# Reading a minibinder's interface with polyketide cyclase

The target is a bacterial polyketide cyclase.

Target sequence: MNTRELTKAVIDGIMAGKILETFDRYYADEVVMSENGVNPRVGKATNRTYEEQFVNNVQFHGATVGRVLVDGDHSAVEWTFDLTPRGGSRVTQRQVAVQTWKNGKIVREDFYHG

Starting binder sequence: DDEQKALIREVVDAIDRYQRAVAAGRLSGAERREARRLLSRLKRMEPVGRLMFIYFKGARSELEKLIRS

Here is the predicted structure of the unmutated complex.
């Protein structure tokens, strides 16, 4: 699959509510993930813990995809999430998720949002 | 991060108290000062991970609304 097809597969998995399955399938063992360019989290096992905490503690009210940009081994996806973390306040989270792909797997993902 | 989790727990509990105070009339001066202090702490701390970012974003927004009420 090319980068655009892989990016669509990840989007489809997330939209279907299969966040952990999508993470397990498309993210590399060495994946590095960060928010707003700080505090990078290194490795699939560590990042899976963060994904589990997110999935287990957030109620989704809606999700929409905006622009999807692909250039070489990089992709960028605009997201709008409407969600409530358990015990917390409801938010609209607008973000861009930027991925670097290698051998059909995400090796880096950076989230940018306010 | 244990510091961030503790702050969020404190802020969520405080927001609940402030919402009850506004429903009963208004925030006291002491409550407004506490709310501004908590908001300042949230703004100075960089959340780690998407879940903490979501908690921080919601908490800041709600505190700002309550302070303005």
């Amino acid at each position: 699959m090319n980068t655009r097809e892989l990016t669509k597969a990840v989007i489809d998995g997330i939209m279907a509510g299969k966040i952990l399955e999508t993470f397990d399938r498309y993210y590399a063992d060495e994946v590095v993930m960060s928010e707003n360019g700080v505090n990078p989290r290194v490795g699939k096992a560590t990042n899976r813990t963060y994904e589990e905490q997110f999935v287990n503690n957030v109620q989704f009210h809606g999700a929409t995809v905006g622009r999807v940009l692909v250039d070489g081994d990089h992709s960028a996806v605009e997201w709008t999430f409407d969600l409530t973390p358990r015990g917390g306040s409801r938010v609209t989270q607008r973000q861009v998720a930027v991925q670097t792909w290698k051998n059909g797997k995400i090796v880096r993902e950076d989230f940018y949002h306010g | 991060d244990d510091e961030q989790k503790a702050l969020i727990r404190e802020v969520v509990d405080a927001i609940d108290r402030y919402q009850r105070a506004v429903a009963a009339g208004r925030l006291s001066g002491a409550e407004r000062r506490e709310a501004r202090r908590l908001l300042s702490r949230l703004k100075r701390m960089e959340p780690v991970g998407r879940l903490m970012f979501i908690y921080f974003k919601g908490a800041r927004s709600e505190l700002e609304k309550l302070i303005r009420s």

All structures and changes in binding described here are computed predictions, and none has been checked by experiment.

## 1. L51V

Problem: If L51V is made in the starting binder, would you predict stronger or weaker binding?

Solution: Weaker, in the prediction. L51, on binder helix 3, rests against target Q53, F54 and N57. Valine trades N57 for target V58, and nearby packing rearranges, with binder R50 losing target F111. The shorter, branched side chain probably fits this patch less well.

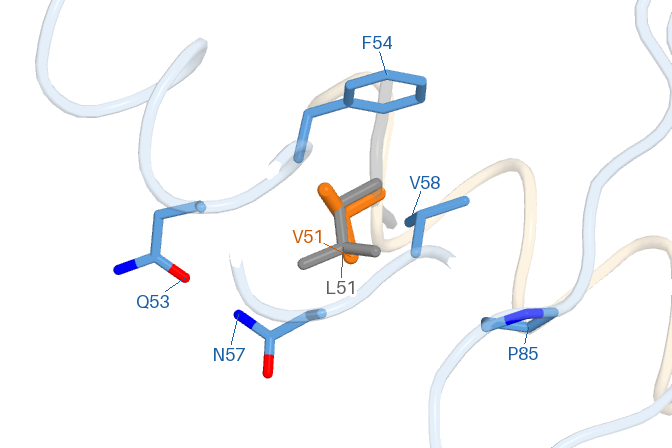
L51V beside target Q53, F54, N57 and V58, with the old side chain gray, the new one orange and target residues blue. Throughout, dashed lines are the polar contacts of just the one model drawn; the text counts only contacts that most of the models share.

## 2. Q19R

Problem: Would Q19R be worth keeping for predicted binding?

Solution: Not especially; computed binding barely changes. Q19, on binder helix 1, has no lasting contact with the target, and arginine only grazes target S89, apparently too little to matter. The starting design remains the running best.

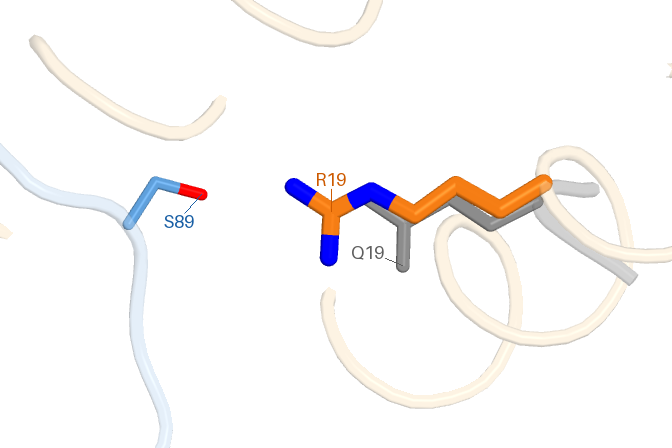
Q19R shown with target S89.

## 3. Y55V

Problem: For the Y55V design, which way does modelled binding move?

Solution: Sharply downward. Y55, on binder helix 3, lies against target P85, R86 and G88 and hydrogen bonds to the R86 backbone. Valine retains only P85, likely because it has neither the ring's reach nor a hydroxyl to offer this loop.

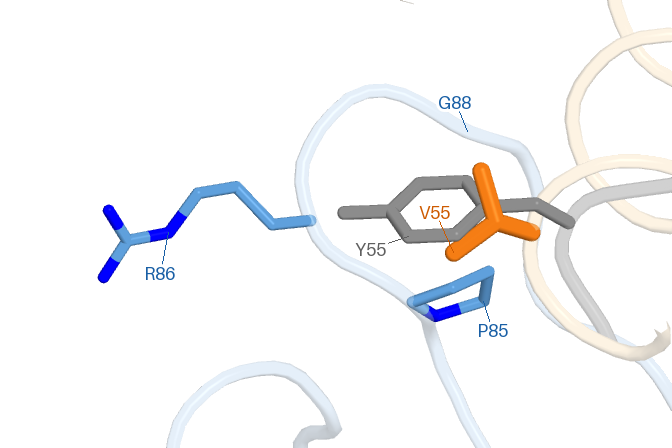
Y55V shown with target P85, R86 and G88.

## 4. F53Y

Problem: Going by the predictions, is F53Y something I'd regret ordering?

Solution: No, it improves predicted binding. F53, on binder helix 3, sits against target H113. Tyrosine preserves that contact and also reaches target E35, suggesting that a ring with a polar tip suits these polar neighbours. This design becomes the running best.

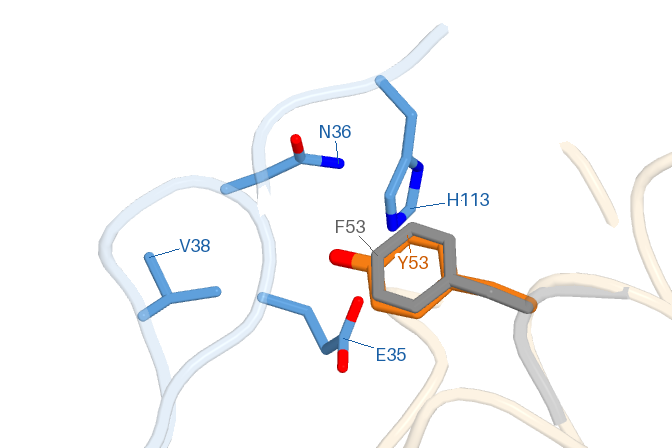
F53Y shown with target E35, N36, V38 and H113.

## 5. Y55A

Problem: Is the running best expected to bind better or worse after Y55A?

Solution: Far worse, the prediction says. Alanine just brushes target P85, giving up tyrosine's packing against target R86 and G88 and its hydrogen bond to the R86 backbone. Like valine, it seems too small to span the gap to this loop.

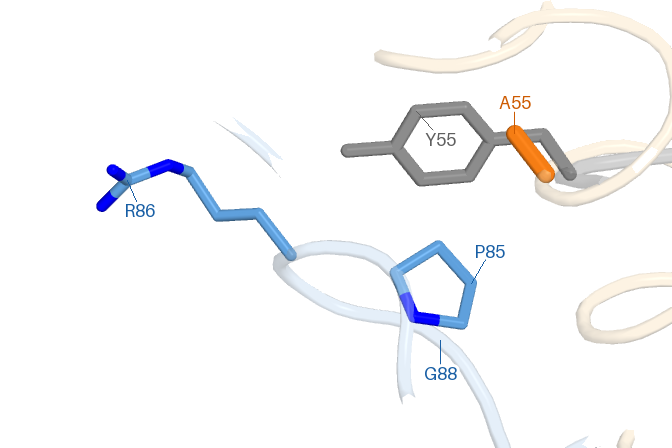
Y55A shown with target P85, R86 and G88.

## 6. V12N+I54Y+K57T

Problem: Should I expect V12N+I54Y+K57T to boost binding?

Solution: No, expect a decline. On binder helix 1, N12 gains a hydrogen bond to the backbone of target G87. On helix 3, Y54 bonds to target Q95 and meets F54 but leaves P85 and V91, while T57 loses lysine's bond to the target T92 backbone. Binder L51 also comes away from target Q53 and F54. The new polar contacts may not repay the lost packing, though no single mutation can be blamed.

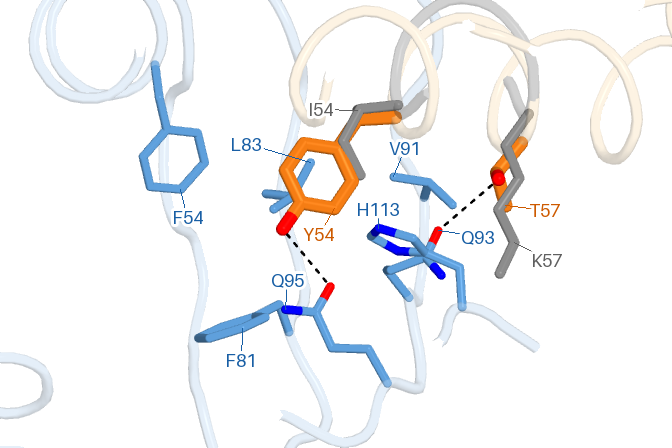
I54Y+K57T shown with target F54, L83, V91, Q93 and Q95.

## 7. L51D

Problem: With L51D in place, would you predict a stronger or weaker binder?

Solution: A weaker one is predicted. Aspartate stays against target Q53 and hydrogen bonds to target N57, but loses leucine's contact with target F54. A charged group is plausibly a poor partner for that aromatic ring. Together with L51V, this suggests that both hydrophobicity and shape matter here.

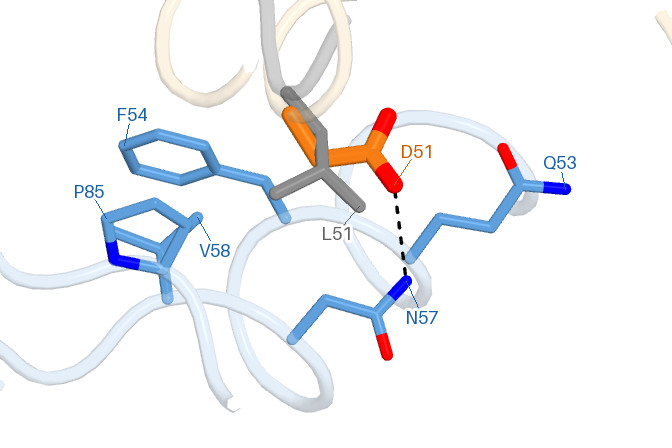
L51D shown with target Q53, F54 and N57.

## 8. G58V

Problem: If G58V is adopted, does predicted binding justify keeping it?

Solution: No, modelled binding declines. G58, on binder helix 3, only skims target S89 and V91. Valine presses against both, but binder I54 loses target V91 and binder Y55 loses target G88. The added bulk may prop its neighbours away from the surface.

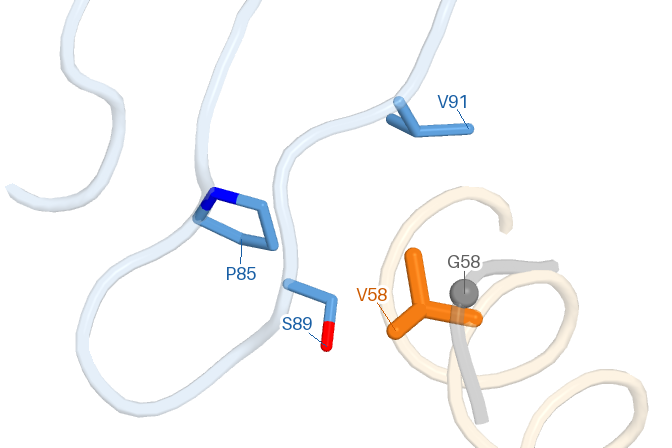
G58V shown with target P85, S89 and V91.

## 9. I8W

Problem: In which direction, if any, does I8W move computed binding?

Solution: Upward: predicted binding improves. I8, on binder helix 1, makes no consistent target contact, whereas tryptophan reaches target R86. A broad aromatic face often pairs well with arginine, which may explain the gain. The pose also shifts: binder R50 gains backbone hydrogen bonds with target E35 and Y50, while binder E46 leaves target V38. I8W joins F53Y in the running best.

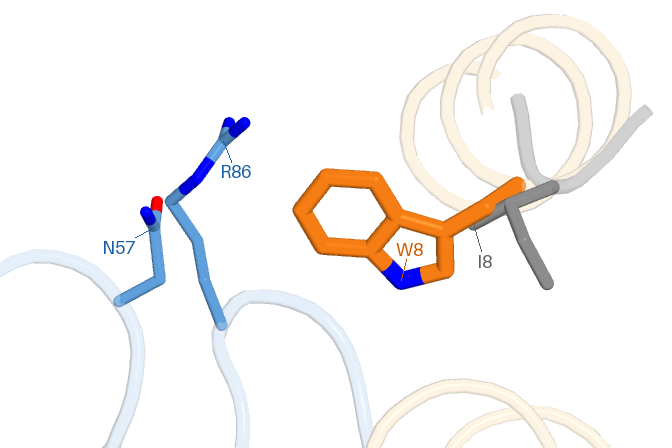
I8W shown with target N57 and R86.

## 10. L51N+Y55N+K57T

Problem: Would the predictions make me regret ordering L51N+Y55N+K57T?

Solution: Probably; computed binding gets much worse. In the running best, binder L51 lies against target Y50, Q53 and F54, binder Y55 against target N57 and P85, and binder K57 bonds to target T92 and Q93. The mutant cannot be placed reliably, so its contacts are unknown. Small polar replacements plausibly strip too much packing from helix 3.

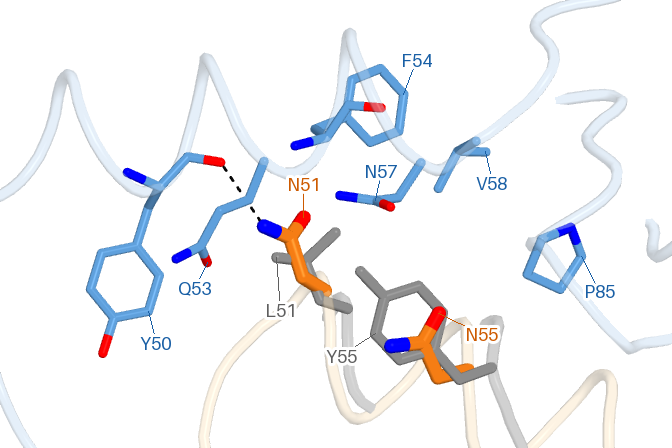
L51N+Y55N shown with target Y50, Q53, F54, N57 and P85.

## 11. E62V

Problem: Would the modelled binder bind better or worse after E62V?

Solution: Much worse, according to the prediction. E62, on binder helix 3, nestles against target G88 and hydrogen bonds to target S89. Valine's side chain cannot hydrogen bond and hardly reaches S89. The pose shifts and binder V12 loses target G87, suggesting that glutamate helps hold the binder along this loop.

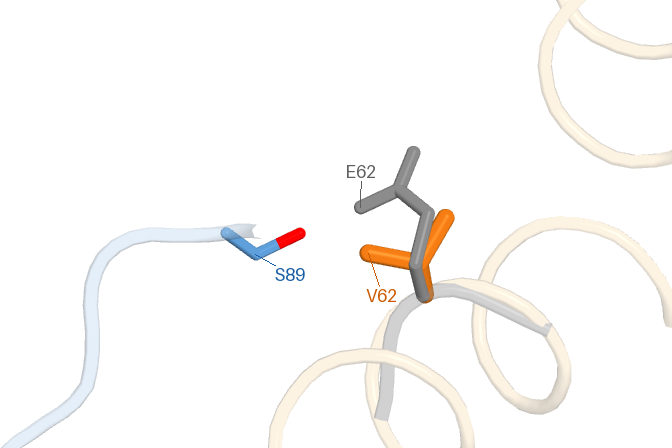
E62V shown with target S89, with the old binder overlaid on the new pose.

## 12. R9D+Y53A+S61R

Problem: Should I expect a binding boost from R9D+Y53A+S61R?

Solution: Yes, a boost is predicted. R9, on binder helix 1, has no stable target contact, but aspartate reverses the charge and forms a salt bridge with target R86. On helix 3, S61 only grazes target S89, while arginine lies against it and bonds to the target R90 backbone. A53 keeps just a light touch on target H113 and G114, where tyrosine fits closely.

The new polar contacts may outweigh the missing ring, but the individual effects are not separated. All three mutations enter the running best.

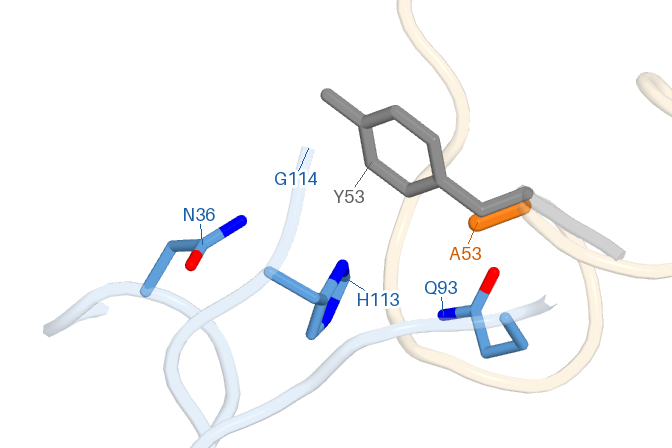
Y53A shown with target N36, Q93, H113 and G114.

## 13. R50F+Y55M+K57Y

Problem: If R50F+Y55M+K57Y is made, would you expect stronger or weaker binding?

Solution: Far weaker, as computed. R50, on binder helix 3, forms salt bridges with target E35 and E51, which phenylalanine cannot do. The design also replaces the binder's Y55 ring beside target N57 and the lysine that bonds to target T92 and Q93. No dependable pose emerges, so contacts cannot show which change matters most.

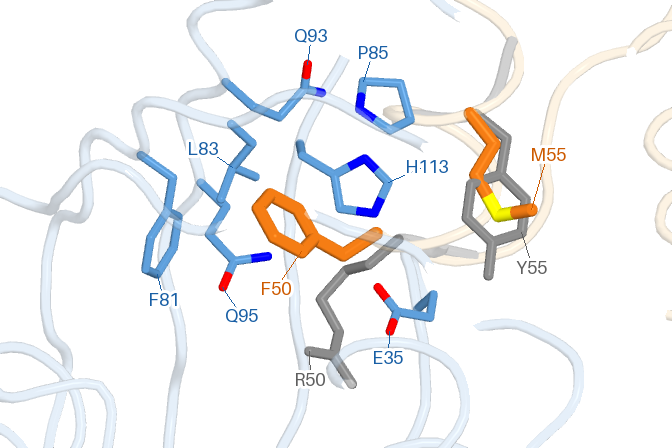
R50F+Y55M shown with target E35, L83, P85, Q95 and H113.

## 14. E62D

Problem: Is E62D worth adopting for the sake of predicted binding?

Solution: No, modelled binding falls steeply. Aspartate keeps the charge and still hydrogen bonds to target S89, but loses the backbone bond there and the packing against target G88. The binder shifts, and its W8 and D9 both lose target R86. Charge alone seems insufficient, and glutamate's extra methylene probably sets the spacing.

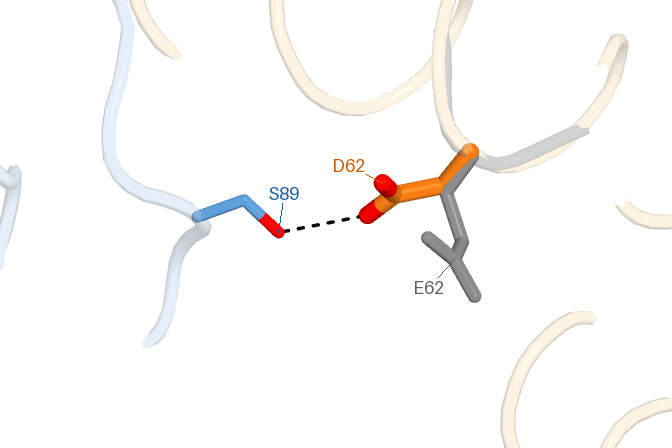
E62D shown with target S89, with the old binder overlaid on the new pose.

## 15. R50L

Problem: For the R50L design, what is the direction of any predicted binding change?

Solution: Downward, by a wide margin. Leucine contacts target Q93, Q95 and H113 and keeps a backbone hydrogen bond with target E35, but the salt bridges to E35 and E51 vanish. Binder D9 also loses its bridge to target R86. This acidic patch appears to favor a long, positive side chain, even with target R41 nearby.

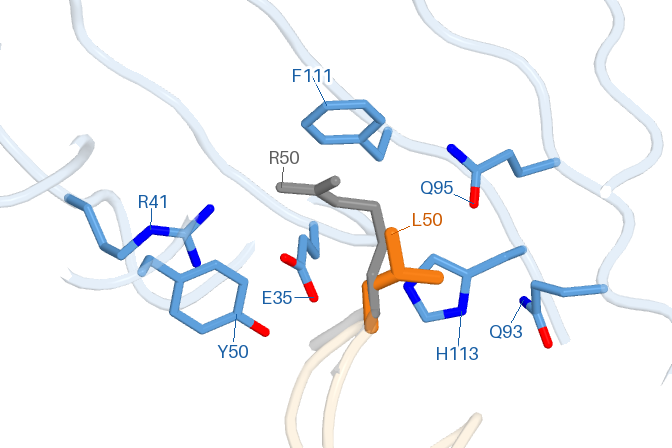
R50L shown with target E35, R41, Y50, Q93, Q95, F111 and H113.

## 16. W8S+R61T+E62T

Problem: On predicted binding, is W8S+R61T+E62T an order I'd regret?

Solution: Probably; expected binding is far worse. Binder S8 loses tryptophan's contacts with target N57 and R86, T61 lets go of target S89 and R90, and T62 merely brushes S89. The pose shifts, and binder D9 loses its salt bridge. The shorter side chains seem to release the loop, though their separate contributions are unresolved.

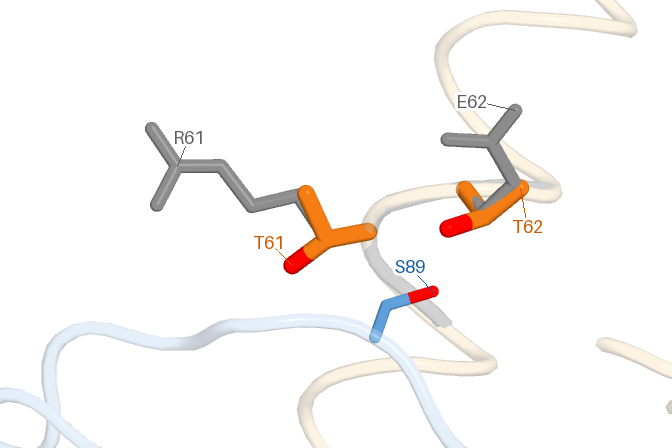
R61T+E62T shown with target S89, with the old binder overlaid on the new pose.

## What this target wants from a binder

The best overall is design 12, predicted to bind far better than the start. Relative to the starting sequence, it carries I8W+R9D+F53A+S61R.

Final binder sequence: DDEQKALWDEVVDAIDRYQRAVAAGRLSGAERREARRLLSRLKRMEPVGRLMAIYFKGARRELEKLIRS

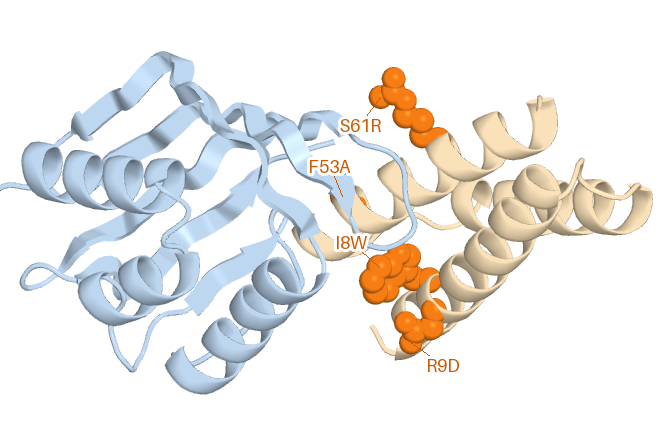
The final complex, with the target pale blue, the binder pale orange and side chains that differ from the start as orange spheres.

The predictions favor a binder whose helix 3 has polar anchors flanking a hydrophobic centre. Arginine at 50 pairs with target E35 and E51, and glutamate at 62 holds target G88 and S89. Between them, leucine at 51 and isoleucine at 54 cover the patch around target F54, while glycine at 58 leaves room for a close approach. Tyrosine is favored over small residues at 55, although its contacts change with the pose. Lysine at 57 bonds to target T92 and Q93, but like binder I54 it is only varied in combinations.

The predictions also favor engaging the target loop from R86 to R90. Tryptophan at binder position 8 helps as a single mutation, while aspartate at 9 and arginine at 61 are supported only together with alanine at 53. Tyrosine outranks phenylalanine at 53, yet a ring there appears dispensable in that combination.

The predictions argue against removing the binder's charge at 50, placing valine or aspartate at 51, shrinking 55, adding bulk at 58, or shortening 62 even with its charge intact.